Designing a minibinder against an SCP2 domain-containing protein

The target was an SCP2 domain-containing protein from a Planctomycetota bacterium.

Target sequence: MSEELKEIFDNMKKRYRQGIIEKKTTYYFSLGDDADHKWTVTLSPKTCTVKKGKNENADCVLKTSPNLFKRMVYGKFRPGPIDFVMGKVKSNDPEKLKQLSKAFTLPN

Starting binder, 90 residues: MSRRERILALLREMLKELEEEYEKYKGNGELGVLFTQLLMMVEWFGEQSKKDPELLEEVFEIFDEFFAKNDLPESVKRKYEEYKRRFLSQ

Predicted structure:
Amino acid sequence: MSEELKEIFDNMKKRYRQGIIEKKTTYYFSLGDDADHKWTVTLSPKTCTVKKGKNENADCVLKTSPNLFKRMVYGKFRPGPIDFVMGKVKSNDPEKLKQLSKAFTLPN
Amino acid sequence: MSRRERILALLREMLKELEEEYEKYKGNGELGVLFTQLLMMVEWFGEQSKKDPELLEEVFEIFDEFFAKNDLPESVKRKYEEYKRRFLSQ
Repeated sequence: MSEELKEIFDNMKKRYRQGIIEKKTTYYFSLGDDADHKWTVTLSPKTCTVKKGKNENADCVLKTSPNLFKRMVYGKFRPGPIDFVMGKVKSNDPEKLKQLSKAFTLPN
Repeated sequence: MSRRERILALLREMLKELEEEYEKYKGNGELGVLFTQLLMMVEWFGEQSKKDPELLEEVFEIFDEFFAKNDLPESVKRKYEEYKRRFLSQ
């Protein structure tokens, strides 16, 4: 699983759509308890920077399982309100997660 | 006022009084995530109870479970219990 996540995050820069994010925004991905599954992505209008590790000062956090995150990335799962209500997907700012999804092309 | 309208009014009043405390925990930390989930539960419940009135019979069980599963500040838990008692004494 750690290698699959690394591949996803390493490829985010080439899938980044410039101009969608208007203000520098930092996202922290906490994909289970494993320290190897913590990733931080900083998006600006022109750049996408990816760094392994947690970020307690990120603007937005996504907490979900590694498998569910992978399904979201490949377009096989799109969280709805019930998924947040039941805690399947957790965030401090679901609207920023929606904005995030618009800023990347699908890997397929 | 219908039972549904009274429950929704209670939940919205609770949210309003917790707004200041929510701003203290707003962020990417555990409490900020839990507060966001709580707010989404209230909004979701408001919308779903229009379609499924049987959810009203379980409202306090659902919220009791949330507070039992999660480590929210005691002040927030007390406010929830206060609003629950106000409704049940209705």

Nothing was tested at the bench; every structure and every effect on binding is a model's prediction.

Round 1. The substitutions were G32->P/Q37->N, in the binder's second helix. G32 had grazed target N92, and Q37 had hydrogen-bonded to the backbone of target V85. The variant's predicted association was favored over the starting binder's, and it became the working design. P32 still only grazed N92, while N37 bonded to the target backbone at both F84 and V85 and lay against K90. Binder M14 also reached target V85 and M86, and binder E21 formed a salt bridge with K90. The shorter amide may have fitted better, or proline may have stiffened the helix's start.

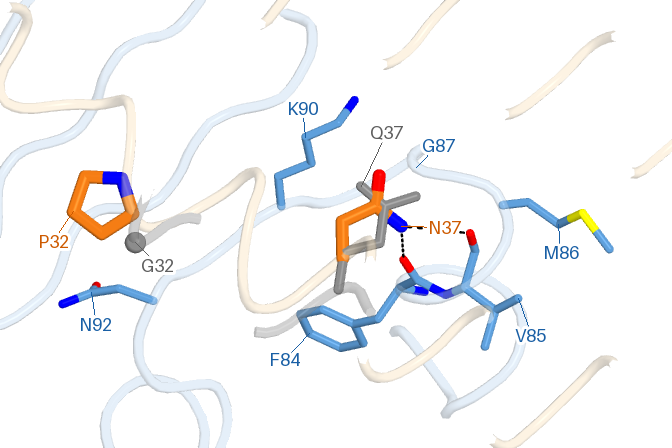
Q37->N and G32->P near target F84, V85, K90 and N92, with old side chains gray, new ones orange and target residues blue. Here and below, any dashes link polar atoms that lie close in one sampled model; some don't hold up in repeat predictions, and the text doesn't count them.

Round 2. In L10->F/T36->N, the first-helix L10 had brushed target M86, and the second-helix T36 had rested on target P94. Introducing the pair was predicted to weaken binding greatly. The model could not place the binder reliably, leaving no contacts to explain the loss.

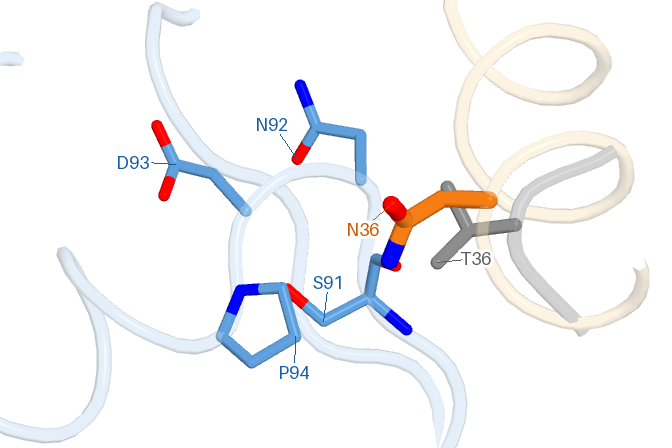
T36->N beside target S91, N92 and P94.

Round 3. V33->T/M40->V changed the second helix, where V33 had sat against target V61, K63, K90 and S91, and M40 against target F84. With these, the modelled binder held the target far less firmly and had no trustworthy placement. Valine may have been too short to reach F84, but the two substitutions could not be separated.

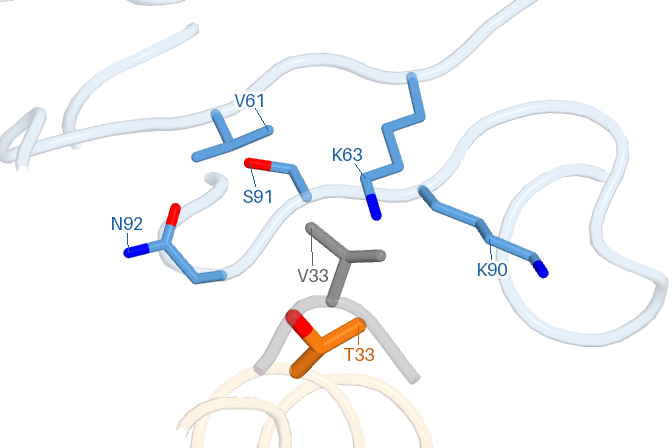
V33->T among target V61, K63, K90 and S91.

Round 4. P32->W/L34->Y put aromatic rings where P32 had skimmed target N92 and L34 had leaned on target K90. Predicted binding was severely compromised. W32 spread across target V61, K63 and K90 through N92, while Y34 found no lasting partner. The binder shifted toward target P81, losing the salt bridges from its E21 to target K90 and its K24 to target D33. The added bulk probably displaced it.

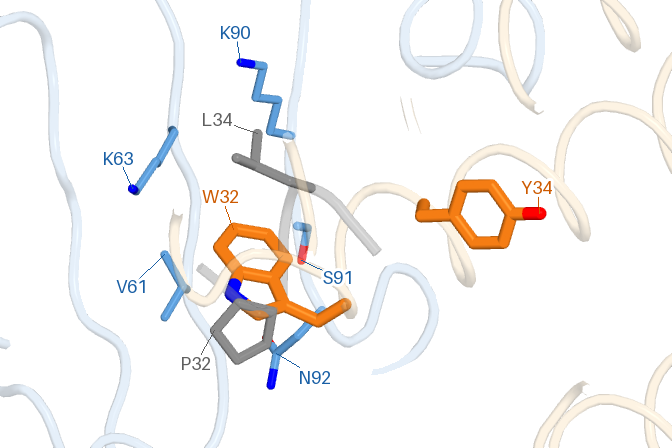
P32->W and L34->Y near target V61, K63, K90 and N92.

Round 5. L18->R/V33->T paired a first-helix leucine that had no stable target contact with the valine lying against target V61, K63, K90 and S91. Swapping these in left a stronger predicted binder, the new working design. R18 hydrogen-bonded to the target backbone at V85 and M86, despite the like charge of nearby K90, and T33 kept V61, K90 and S91. Arginine's reach toward carbonyls at the end of a target helix was a plausible benefit. Threonine's acceptance here also pointed to M40->V as the likelier problem in round 3.

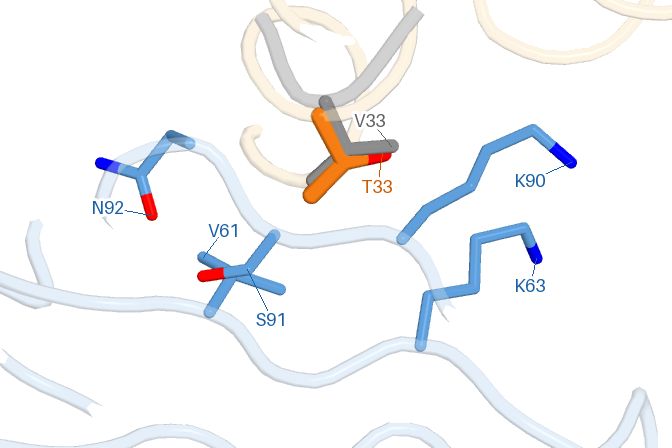
V33->T against target V61, K90 and S91.

Round 6. Before M14->I/E30->M, binder M14 had touched target M86. E30, early in the second helix, had lain on the target's sheet, hydrogen-bonding to Y28 and S30 and forming salt bridges with K38 and K63. The variant's computed association was disfavored relative to the working design. I14 kept M86, and M30 settled against target Y28, V61 and K63. Nonpolar contact apparently did not make up for the carboxylate's lost interactions.

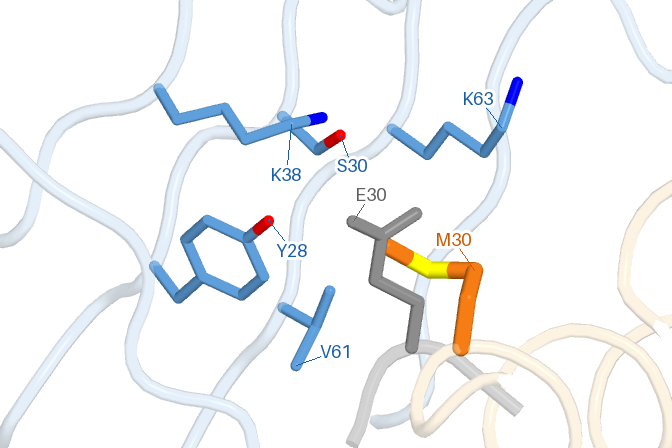
E30->M near target Y28, S30, K38 and K63.

Round 7. Y25->E/E30->L replaced that same glutamate and a first-helix tyrosine that had hydrogen-bonded to target D33 and K63. The pair was predicted to weaken binding sharply. E25 formed a salt bridge with K63 but brought its negative charge close to D33. L30 touched target Y28, S30 and K63 without any polar bonds. Moving the acid to position 25 seemed a poor replacement for having it at 30.

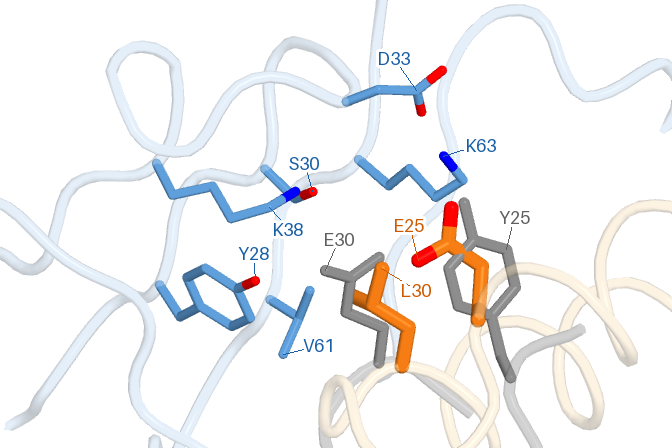
E30->L and Y25->E near target S30, D33, K38 and K63.

Round 8. E30->R/T36->R placed arginines where E30 had paired with target K38 and K63, and where T36 had bonded to the backbone of target N92 and touched P94. The modelled binder held the target much less firmly, and its placement was uncertain. Repulsion from the lysines and crowding at position 36 were both plausible, though only as inferences.

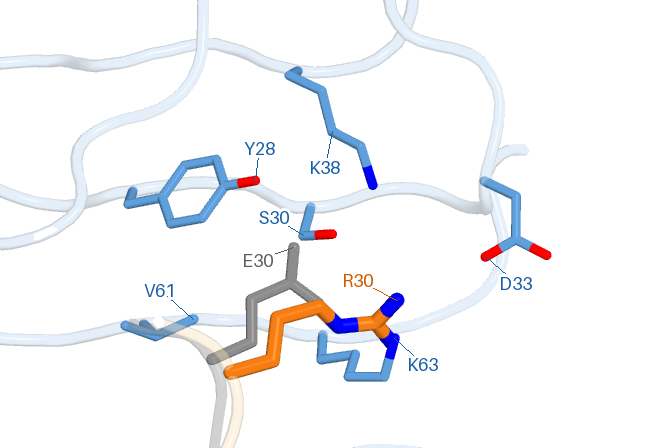
E30->R near target K38 and K63, with the variant laid onto the earlier design's pose.

Round 9. E21->L/Y25->R altered the first helix, where E21 had formed a salt bridge with target K90 and Y25 had bonded to target D33 and K63. Binding was predicted to be badly compromised. L21 scarcely reached K90, and R25 lay against the similarly charged K63. Removing an acid and adding a base probably suited this lysine-rich surface poorly.

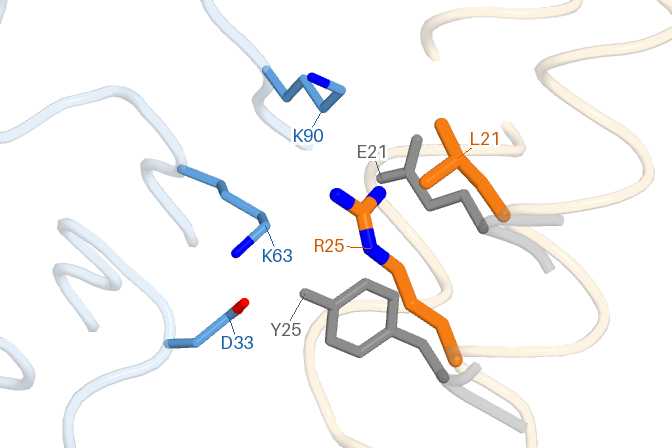
Y25->R and E21->L beside target D33, K63 and K90.

Round 10. L10->E/E30->K changed the leucine at the edge of target M86 and the glutamate bridging target K38 and K63. Swapping these in left a far weaker predicted binder. E10 remained as peripheral as the leucine, K30 only grazed K63, and binder K24 lost its salt bridge to target D33. Charge reversal at 30 was the more obvious suspect, although E10 might have disturbed the binder's own core.

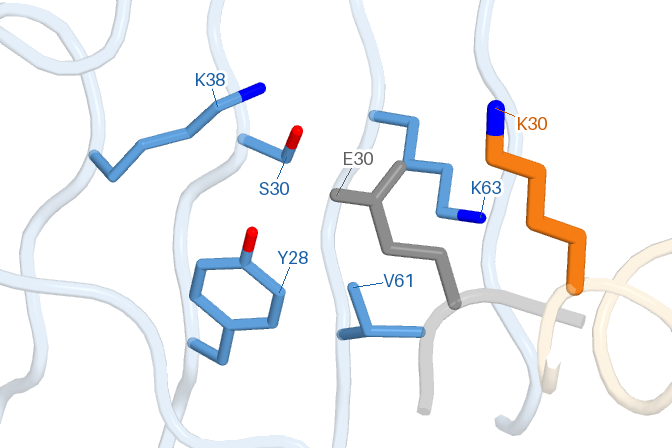
E30->K facing target S30, K38 and K63.

Round 11. E21->R/E30->Q replaced the acid paired with target K90 and the acid paired with target K38 and K63. Predicted association was strongly disfavored relative to the working design. R21 put positive charge beside K90, and Q30 made only slight contact with K63. Glutamine kept glutamate's shape but not its interactions, suggesting that the charge mattered.

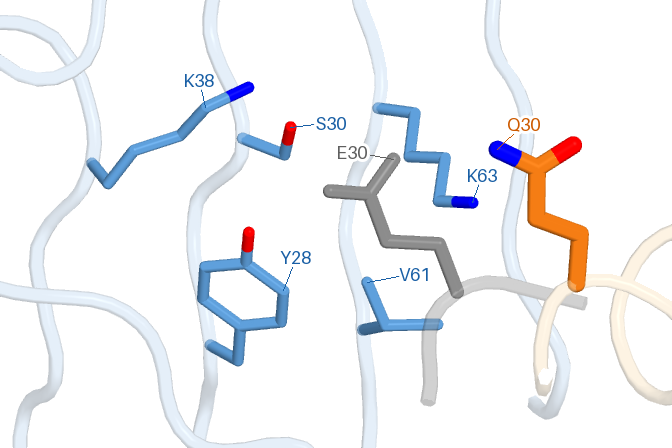
E30->Q near target Y28, S30, K38 and K63.

Round 12. E21->R/E30->K made both of those lysine-binding acids basic. Introducing them was predicted to weaken binding greatly. R21 again sat near target K90, K30 had no persistent partner, and the bridge from binder K24 to target D33 disappeared, as in the previous two rounds. Electrostatic repulsion was the simplest reading.

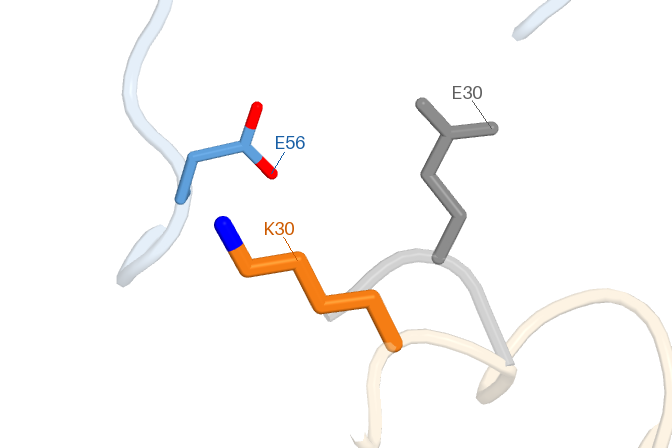
E30->K near target E56, with the old binder laid onto the new pose.

Round 13. In R18->I/M40->Q, R18 had bonded to the target backbone at V85 and M86, and M40 had rested against target F84. With these, the binder was predicted to hold the target far less firmly. I18 made no steady contact, and Q40 merely brushed target F84, V85 and P94. Isoleucine could not donate arginine's hydrogen bonds, and a polar amide probably suited the hydrophobic patch poorly; either could have contributed.

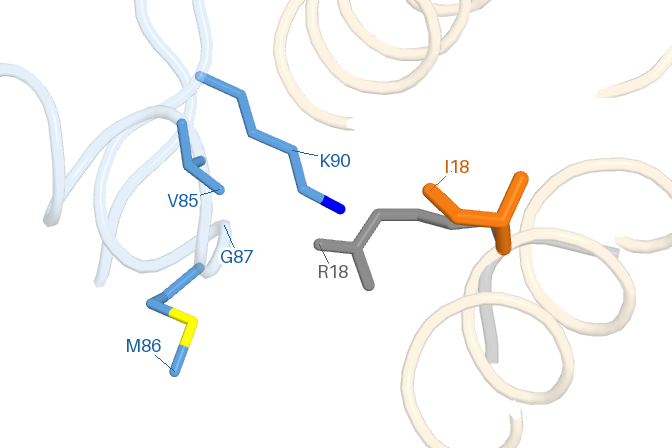
R18->I near target V85, M86 and K90.

Round 14. T33->E/T36->V replaced T33, which had touched target V61, K90 and S91, and T36, which had bonded to the backbone of target N92 and touched P94. Predicted binding was heavily compromised. E33 lay against both target lysines, K63 and K90, without forming a salt bridge, while V36 kept only nonpolar contact with N92. A confined charge without a partner, or the missing hydroxyl, could have been responsible.

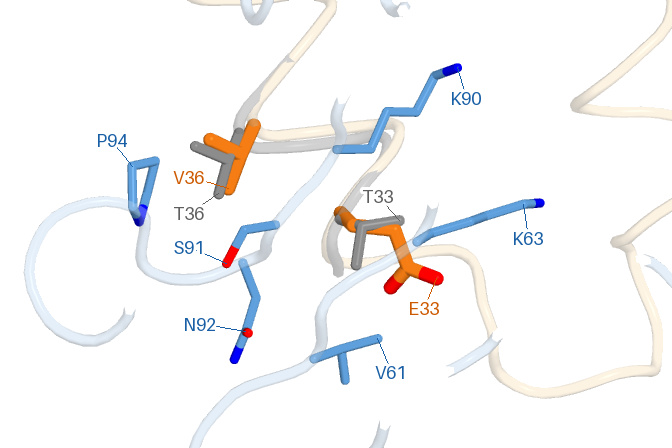
T33->E and T36->V near target K63, K90, N92 and P94.

Round 15. Y25->F/G27->Q changed the end of the first helix. Y25 had bonded to target D33 and K63, whereas G27 had no regular contact in the working design. Swapping these in gave a stronger predicted binder, which became the working design. F25 lay against target K63 and K90, and the backbone of Q27 bonded to target K54. Binder N28 gained a backbone bond to target Y28 and contact with K38, although the salt bridge from binder E21 to K90 was lost. The ring may have fitted well against the lysines' aliphatic stems, or replacing glycine may have steadied the turn.

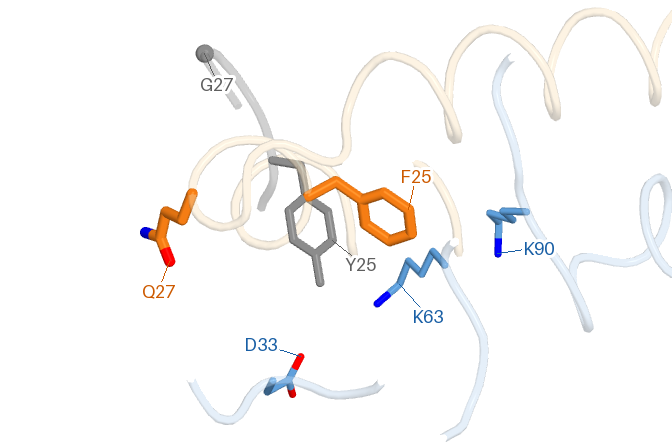
Y25->F and G27->Q near target D33, K63 and K90.

Round 16. Q27->M/E30->Y replaced Q27, whose backbone had bonded to target K54, and E30, still engaged with target S30, K38 and K63. Computed association was strongly disfavored relative to the working design. M27 had no stable partner, and binder N28 lost its hold on target Y28 and K38. Y30 lay against target Y28, E56 and V61 and bonded to the backbone of N55 and E56. These new contacts apparently could not replace the salt bridges and the contacts around the turn.

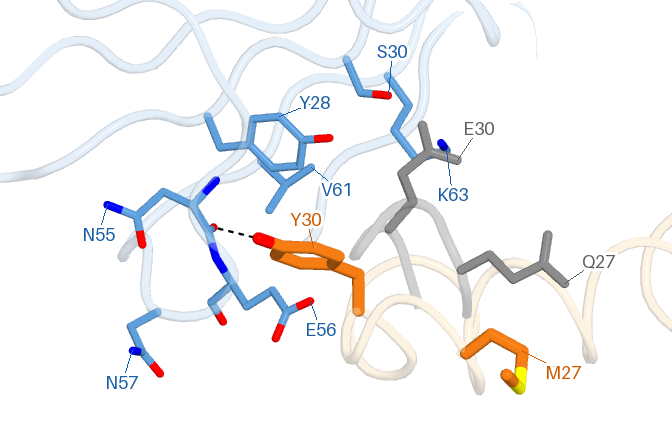
E30->Y and Q27->M near target Y28, N55, E56 and K63.

Round 17. Before N28->E/T33->V, binder N28 had touched target K38 and bonded through its backbone to target Y28, while T33 had sat against target V61, K90 and S91. The pair was predicted to weaken binding. E28 gained a salt bridge with K38 but lost the backbone bond, and V33 kept threonine's partners. The turn may have preferred asparagine, but the contacts did not clearly explain the result.

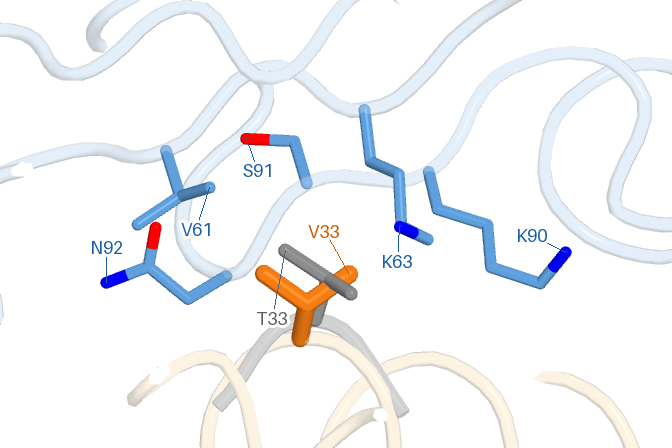
T33->V beside target V61, K90 and S91.

The best design was that of round 15, carrying L18->R/Y25->F/G27->Q/G32->P/V33->T/Q37->N. It was predicted to bind far better than the starting binder, with a confidently modelled interface.

Final sequence: MSRRERILALLREMLKEREEEYEKFKQNGELPTLFTNLLMMVEWFGEQSKKDPELLEEVFEIFDEFFAKNDLPESVKRKYEEYKRRFLSQ

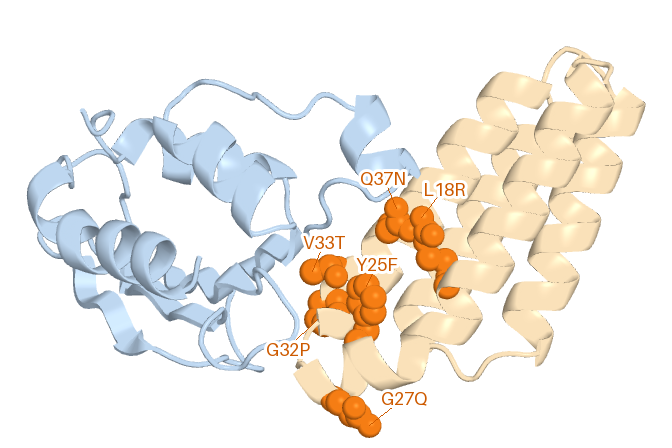
The whole final complex, with the target pale blue, the binder pale orange and side chains that differ from the start as orange spheres.

Because substitutions came in pairs, the preferences at individual positions remained inferences. On the target's sheet, the predictions favored glutamate at binder position 30, facing S30, K38 and K63; every variant lacking it fared worse. Nearby they favored an uncharged aromatic ring at 25 against target K63 and K90, with binder Q27 and N28 making backbone bonds and K24 pairing with target D33.

Along the target's K90 to N92 loop, the predictions favored compact binder residues: proline at 32, threonines at 33 and 36, and asparagine at 37, which reached the backbone of target F84 and V85. The hydrophobic patch of target I82, F84, V85, M86 and P94 was covered by binder M14, M40 and W44, although W44 was never varied. Arginine at 18 accompanied a predicted gain, but its backbone bonds did not persist in the final model.

The predictions argued against positive charge at binder positions 21, 25 and 30, large rings at 32 and 34 together, and a shorter or polar side chain at 40. Extra contacts, even a new salt bridge, did not reliably improve predicted binding when they displaced existing ones.